Side-chain substitutions in a minibinder against a RelE/ParE family toxin

An arginine stands out from a helix of the target, a bacterial RelE/ParE family toxin of a type II toxin-antitoxin system. With a second arginine and nearby lysines it forms a basic surface, next to a hydrophobic patch and the edge of a strand.

Target sequence: MAYDVILAPAAVQQFKALKAHVRAAVRDALETHLRQQPTRVSKSRIKRLRGLAQPEYRLRVEDIRVFYDVAEDTVDVLAIVTKAHAEQWLQEKGVADAESGLGEGER

Starting minibinder, 72 residues: QKEYEQMPSKKEDEFLNKNYDKISKKFKKTKTYKEVEKKYKKEGKKFYGEMSEAEEGGKFAEKELEKYRKKQ

A model of the two together, with the target as the first chain:
């Protein structure tokens, strides 16, 4: 069953601001991977972000990182940022679980 | 409860792709862009500045797309 990929307001704007070839690559990755198998973890594409309540997953597309949650019938894309911004975005926007995890940078 | 949206259409992408340089140049001449750049560069807040520029750039691109649609 395919998922409906939907974008938060910030993610929509980030997507629209991308350069043409980058936006094309991101669209292809969302269609190829997130519509079909958003929870299929891999070495280089999809990573589960343990220790965070949000986001649950990260998709890598070249220099872009796509952060998302998976719901019943949707993939909720929270952000589409560069590799250079990804760590700080997680620090500022990530919601940690009660335990330590991937988003625990200083502690 | 969430205000999530569908991905932009392929037609929207084609417009944005074809006009990327023109839209980017127009955006960088706006008051909004100059205010964001001035504020965050002077404060040494590169991350927030770049994220804000991307968000405002996306909003500006949407306005250009709306103008294009009305002329079609």
């Amino acid at each position: 069953m395919a998922y409906d990929v939907i974008l938060a307001p910030a993610a929509v704007q980030q997507f629209k601001a991308l350069k043409a070839h980058v936006r094309a690559a991101v669209r292809d990755a969302l269609e190829t991977h997130l519509r079909q198998q958003p929870t299929r973890v891999s070495k280089s594409r999809i990573k589960r972000l343990r220790g965070l309540a949000q986001p649950e997953y990260r998709l890598r597309v070249e220099d872009i990182r796509v952060f998302y949650d998976v719901a019943e019938d949707t993939v909720d894309v929270l952000a589409i940022v560069t590799k250079a911004h990804a760590e700080q975005w997680l620090q500022e926007k990530g919601v940690a679980d009660a335990e330590s995890g991937l988003g625990e940078g200083e502690r | 409860q969430k205000e999530y949206e569908q991905m932009p259409s392929k037609k929207e992408d084609e417009f944005l792709n074809k006009n990327y340089d023109k839209i980017s140049k127009k955006f960088k001449k706006t008051k909004t862009y100059k205010e964001v750049e001035k504020k965050y560069k002077k404060e040494g807040k590169k991350f927030y500045g770049e994220m804000s520029e991307a968000e405002e750039g996306g909003k500006f691109a949407e306005k250009e797309l709306e103008k294009y649609r009305k002329k079609q």

All structures and binding outcomes here are computed, and none has been measured. In the starting model, the binder's N-terminal loop runs along the target strand at L7, and its first helix faces target R23 and R27. A later binder loop reaches target H85, and the third helix passes target Q13 and K16. Each variant is made from the working design, the best so far, and is compared with it.

N17Q/K59T is predicted to weaken binding. In the first helix, binder N17 rests against target A20 and hydrogen bonds to R23, while binder K59 in the third helix contacts target Q13 and makes a backbone hydrogen bond to it. Glutamine moves the amide outward, and β-branched threonine suits a helix poorly. Either could matter, but the variant cannot be placed reliably on the target.

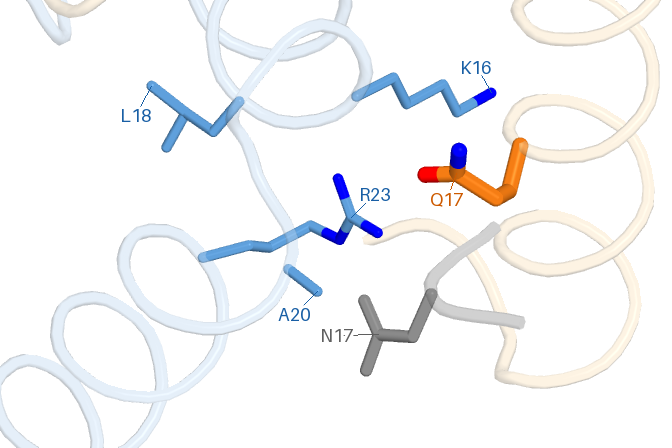
Binder N17Q is laid onto the earlier pose, with the old side chain gray, the new one orange and target K16, L18, A20 and R23 blue. Dashes in these pictures mark polar contacts in a single prediction; the discussion ignores those that don't recur across predictions.

With E3F, predicted affinity falls. Binder E3, in the N-terminal loop, only grazes target L7 and P9. A large aromatic ring may find little shelter at so peripheral a position, although the modelled complex is too uncertain to show where it goes.

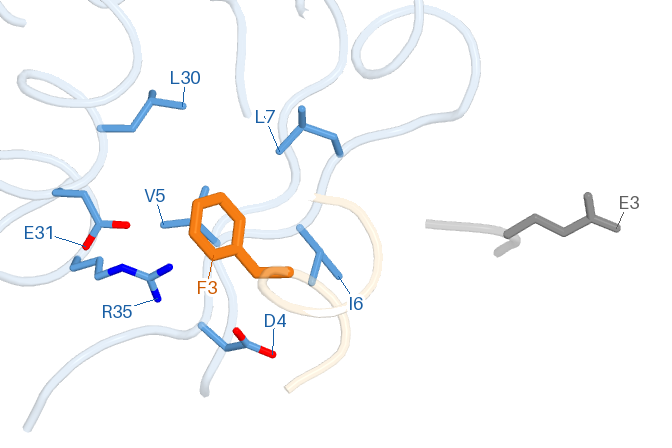
Binder E3F is laid onto the earlier pose, shown with target I6, L7, L30, E31 and R35.

M7F/E50W is predicted to diminish binding greatly. Binder M7 nestles against target L7, L30 and E31, and binder E50, in the later loop, touches and hydrogen bonds to target H85. No dependable pose emerges. Flexible methionine may fit the hydrophobic patch in a way that a rigid ring cannot, but the bulky tryptophan could equally be responsible.

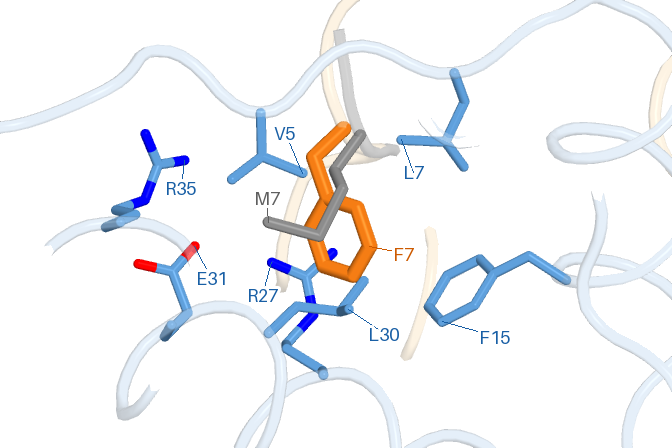
Binder M7F is shown among target L7, F15, R27, L30 and E31.

E5D lowers predicted affinity. Binder E5 pairs its backbone with that of target L7 and lays its side chain against V12. Aspartate keeps the charge but is a methylene shorter. The variant's placement is uncertain, so a poorer reach to V12, or aspartate's lower preference for an extended backbone, remains an inference.

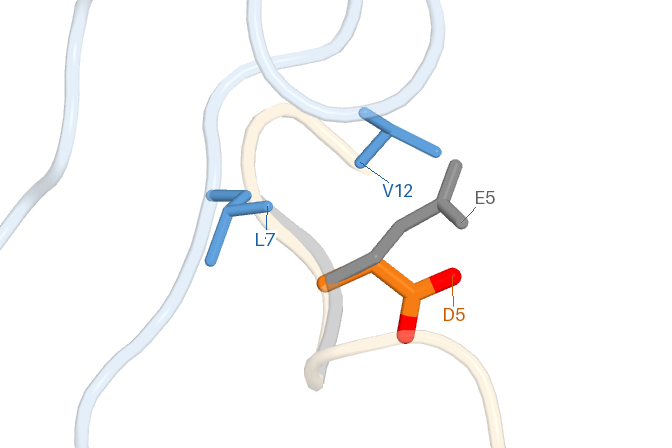
Binder E5D is shown beside target L7 and V12.

Predicted affinity falls sharply with D13K. From the first helix, binder D13 forms salt bridges with target R23 and R27 and also lies against R23. Lysine puts a positive charge where the arginines had a carboxylate partner. The model no longer settles on a clear complex, plausibly because attraction has become repulsion.

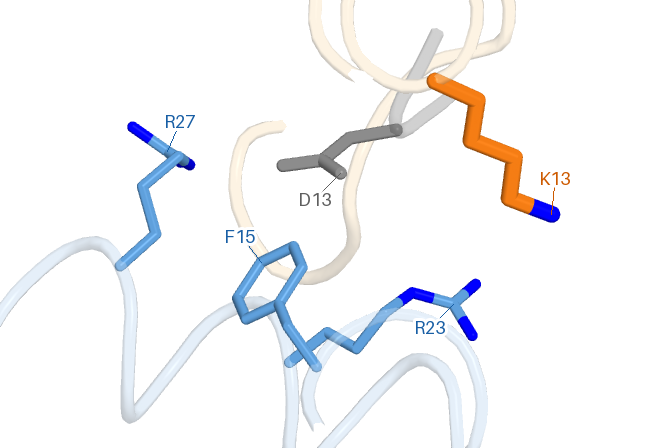
Binder D13K is shown with target F15, R23 and R27.

E5L/S9W is predicted to weaken binding severely. Binder E5 holds the strand edge at target L7 and V12, whereas binder S9 only brushes target R27. Leucine could in principle keep the backbone pairing, and tryptophan might crowd the loop as it enters the first helix. Without a trustworthy pose, the contacts cannot assign the loss to either.

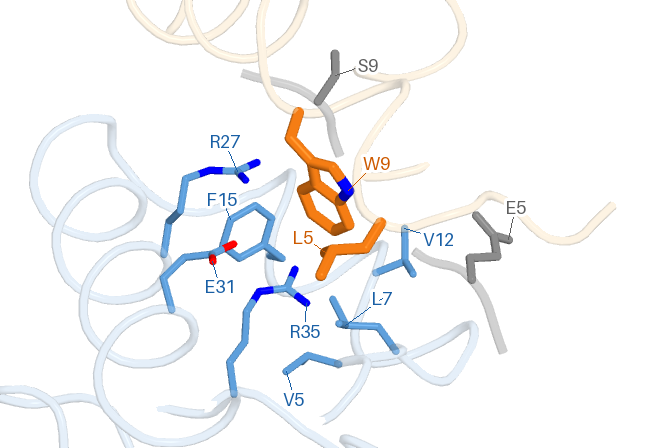
Binder E5L/S9W is laid onto the earlier pose near target L7, V12, F15, R27 and E31.

A61R leaves predicted affinity about the same. Binder A61, in the third helix, barely reaches target K16, and the much longer arginine still only skims K16 and A17. Elsewhere, binder Y20 gains a hydrogen bond to the target A17 backbone, while binder D13 loses its packing against target R23. The substitution is not carried forward.

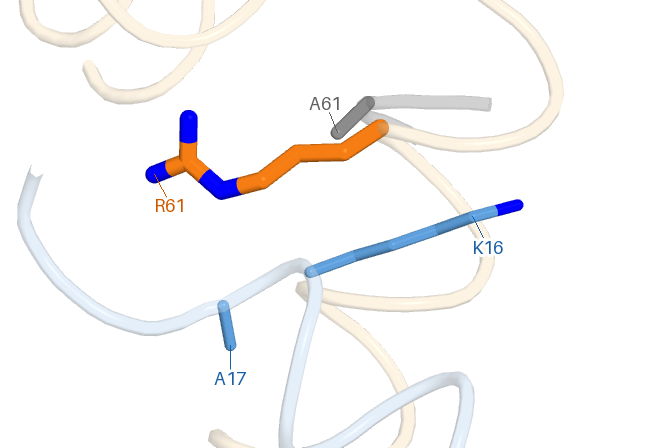
Binder A61R is shown next to target K16 and A17.

D13K/F47Y is predicted to diminish binding greatly. The charge reversal again removes the partner of target R23 and R27. Binder F47, in the later loop, lies against target H85, Q88 and W89, and tyrosine adds a hydroxyl to that ring. The new contacts cannot be read reliably, and because D13K alone gives a large loss, little is learned about F47Y.

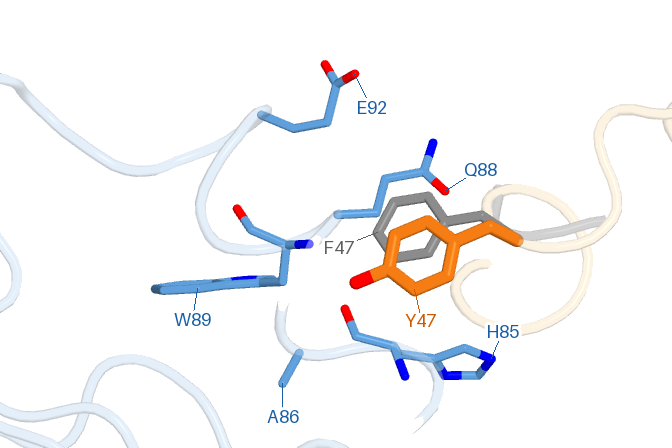
Binder F47Y is laid onto the earlier pose beside target H85, Q88, W89 and E92.

Y20T is predicted to weaken binding. The ring of binder Y20 extends from the first helix to cover the target loop at L18 and K19. Threonine retains a hydroxyl but probably lacks the reach and flat surface to do the same, though the variant yields no firm pose to confirm this.

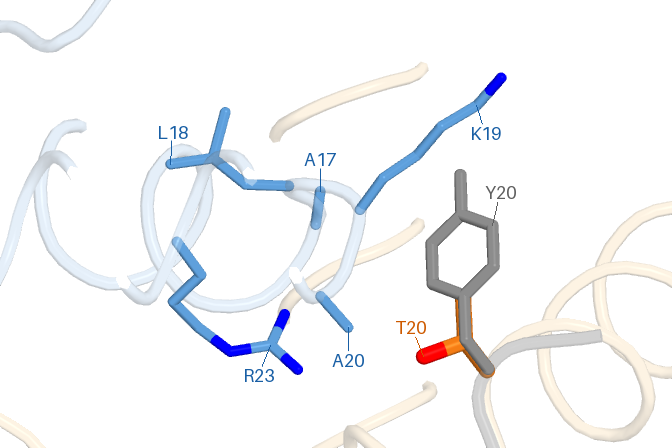
Binder Y20T is shown with target A17, L18, K19, A20 and R23.

With L16Q, predicted affinity falls steeply. Binder L16, a helical turn from D13, sits against target K16 and R23. Both have long aliphatic stems beneath their charged tips, which can give leucine a hydrophobic bed. The variant's position is unresolved, but a polar amide is likely a poor replacement on such a surface.

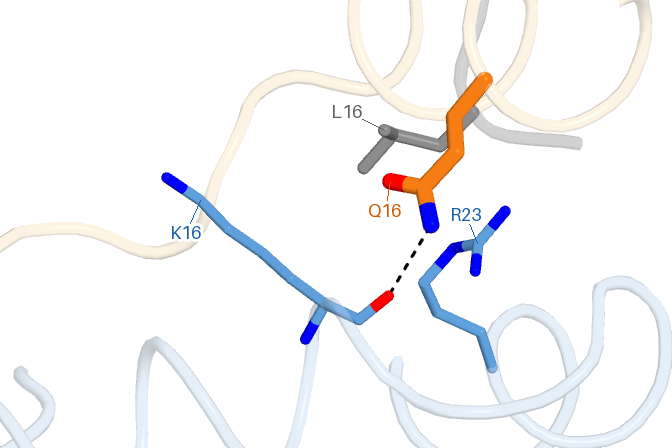
Binder L16Q is shown with target K16 and R23.

E3D/N17D makes no appreciable difference to predicted binding. Binder D3 settles against target P9, which the glutamate only grazed. Binder D17 keeps the contact with target A20 and turns the hydrogen bond to R23 into a salt bridge, and binder Q1 gains a hydrogen bond to target D76. The added contacts bring no net gain, perhaps because a charge costs more to desolvate, and the starting sequence remains the working design.

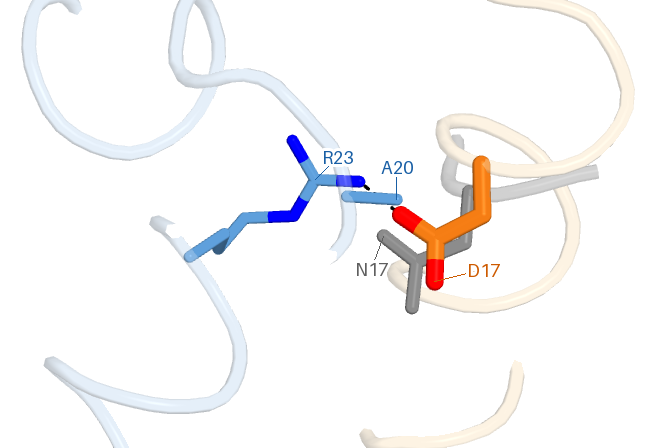
Binder N17D is shown beside target A20 and R23.

E53D is predicted to boost binding greatly. Binder E53, in the later loop, has no lasting contact with the target, whereas D53 lies against target H85 and makes a backbone hydrogen bond to it. The whole pose shifts. Binder E50 now forms a salt bridge with target K19, binder S52 meets target A17, and binder Y20 hydrogen bonds to the A17 backbone. In exchange, binder F47 leaves target H85 and Q88, and binder D13 loses its packing on R23 while keeping its salt bridges. Since the charge is unchanged, the shorter side chain probably acts by favoring a different seating of the loop. This variant becomes the working design.

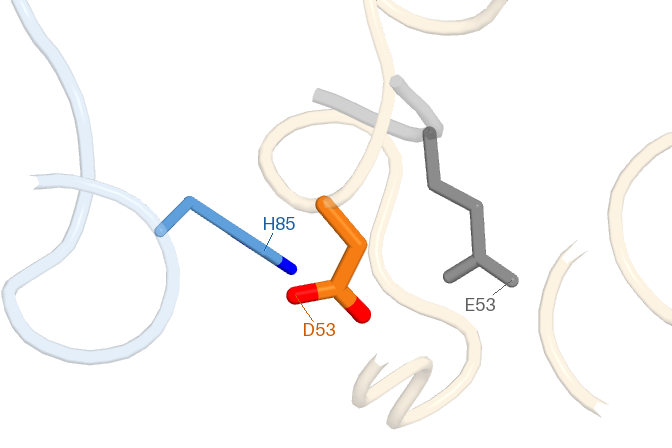
Binder E53D is shown at target H85, with the old binder laid onto the new pose.

K2I/N17W is predicted to weaken binding severely. Binder K2 only brushes target P9, and isoleucine instead contacts A8. Tryptophan at binder position 17 still touches target A20 but gives up the hydrogen bond to R23. That missing polar contact is a plausible cause, although the two substitutions are not tested separately.

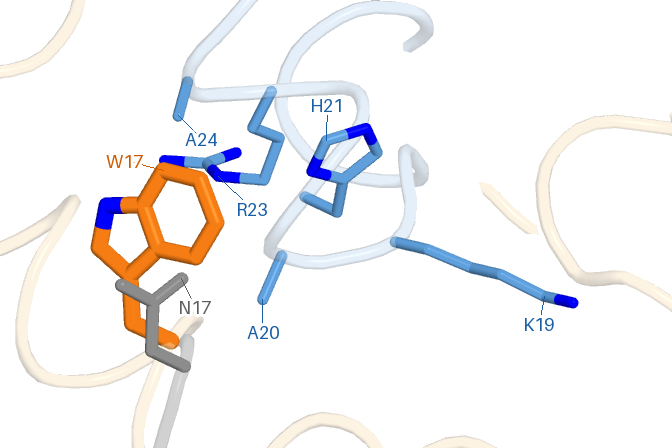
Binder N17W is shown among target K19, A20, H21, R23 and A24.

Predicted affinity falls with Q6R/N17E. In the N-terminal loop, binder Q6 hydrogen bonds to target D4. Arginine makes this a salt bridge but also brings its charge close to target R35. Binder E17 stays against target A20 yet does not engage R23, as both asparagine and aspartate do. Length may therefore matter more than charge at position 17, though repulsion at position 6 could also account for the result.

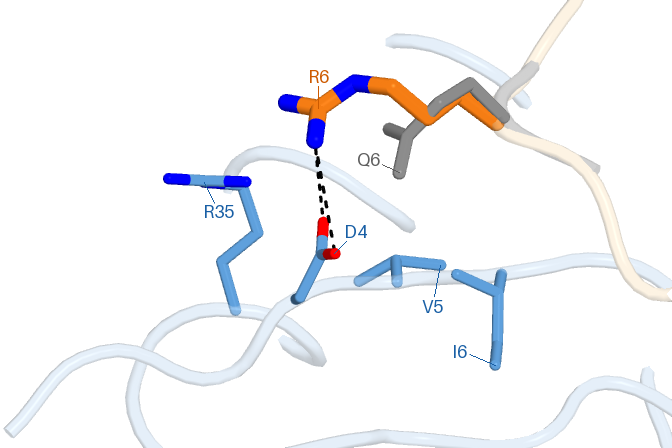
Binder Q6R is shown with target D4, V5, I6 and R35.

A61I/E62N is predicted to strengthen binding. Binder I61 packs against target K16 and A17, where alanine and arginine made only glancing contact. Binder N62 trades the glutamate's salt bridge with target K16 for a hydrogen bond, stays against that lysine and also meets Q13. Farther away, binder M7 gains contact with target F15 and binder D53 gains a hydrogen bond to H85, while binder Y4 loses target L78. Closer packing around K16 seems to outweigh the lost charge pair, but neither substitution can be credited alone. Both join E53D in the working design.

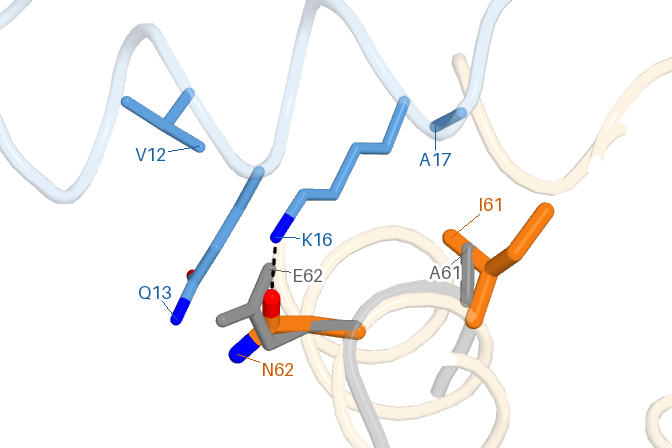
Binder A61I/E62N is shown against target V12, Q13, K16 and A17.

M51V/R69W is predicted to diminish binding greatly. Methionine and valine at binder loop position 51 both just skim target A17. Binder R69, in the third helix, sits near the like charge of target K16, and tryptophan removes that repulsion without finding a stable contact of its own. Binder E12 gains a salt bridge with K16, but binder N62 loses its packing against target Q13 and K16. A disturbed third helix may contribute, though these changes do not readily explain so large a loss.

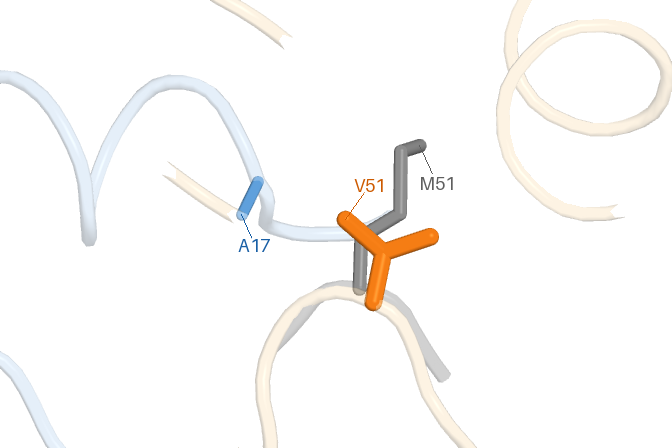
Binder M51V is shown near target A17.

With S24D, predicted affinity falls. Neither side chain at this position in the binder's first helix keeps contact with the target, so the effect is presumably indirect, perhaps through aspartate's poor fit within a helix. Binder N17 and N62 lose their packing against target A20 and K16, respectively, and binder D53 loses a hydrogen bond to H85. New contacts from binder Y4 to target L78 and from binder E50 to target K19 apparently do not compensate.

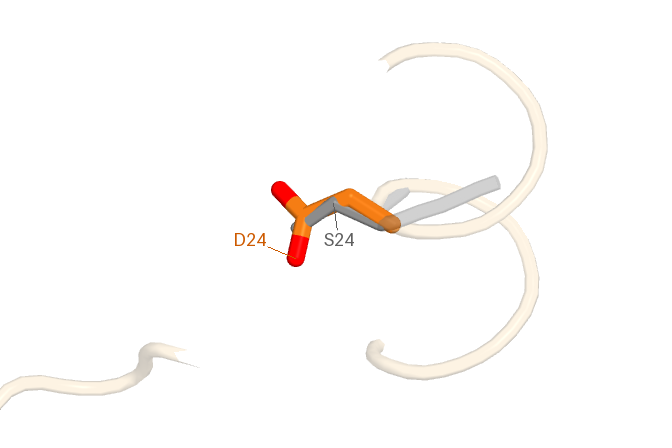
Binder S24D is shown with no target residue close enough to be drawn.

The best design overall carries E53D/A61I/E62N. It is predicted to bind far more strongly than the starting sequence, and its interface is modelled with confidence.

Final sequence: QKEYEQMPSKKEDEFLNKNYDKISKKFKKTKTYKEVEKKYKKEGKKFYGEMSDAEEGGKFINKELEKYRKKQ

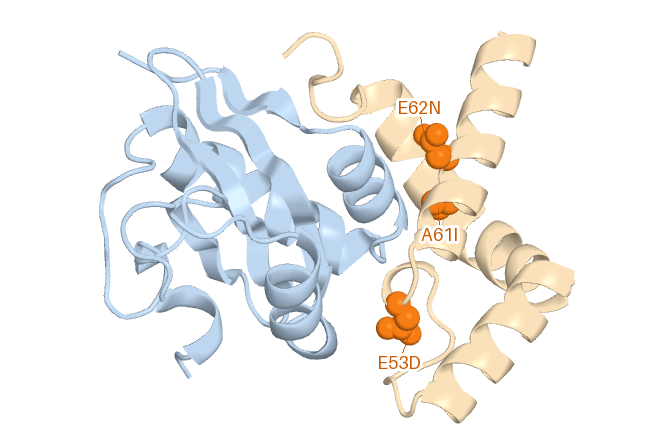
The final complex is shown with the target pale blue, the binder pale orange and the side chains that differ from the start as orange spheres.

The predictions favor a binder that meets this target's basic surface with both charge and hydrophobic packing. In the first helix, they favor an acid at position 13 for target R23 and R27, leucine at 16 against target K16 and R23, and an aromatic ring at 20 over target L18 and K19. A short asparagine or aspartate at 17 keeps the link to R23, although that position is only ever changed alongside another. In the N-terminal loop, glutamate is preferred to aspartate at 5, where the backbone pairs with target L7, and binder Y4, M7 and P8 cover the strand and hydrophobic patch. The later loop does best with aspartate at 53 facing target H85, in a pose that lets binder E50 reach target K19. The third helix does best with isoleucine at 61 and asparagine at 62 together around target K16.

The predictions disfavor a positive charge at binder position 13, a polar side chain at 16, a small one at 20, phenylalanine at 3 and aspartate at 24. Every variant that introduces tryptophan also fares much worse, though always with a second substitution. An extra salt bridge is no assurance of higher predicted affinity on this surface, where side-chain length and fit appear to count as much as charge.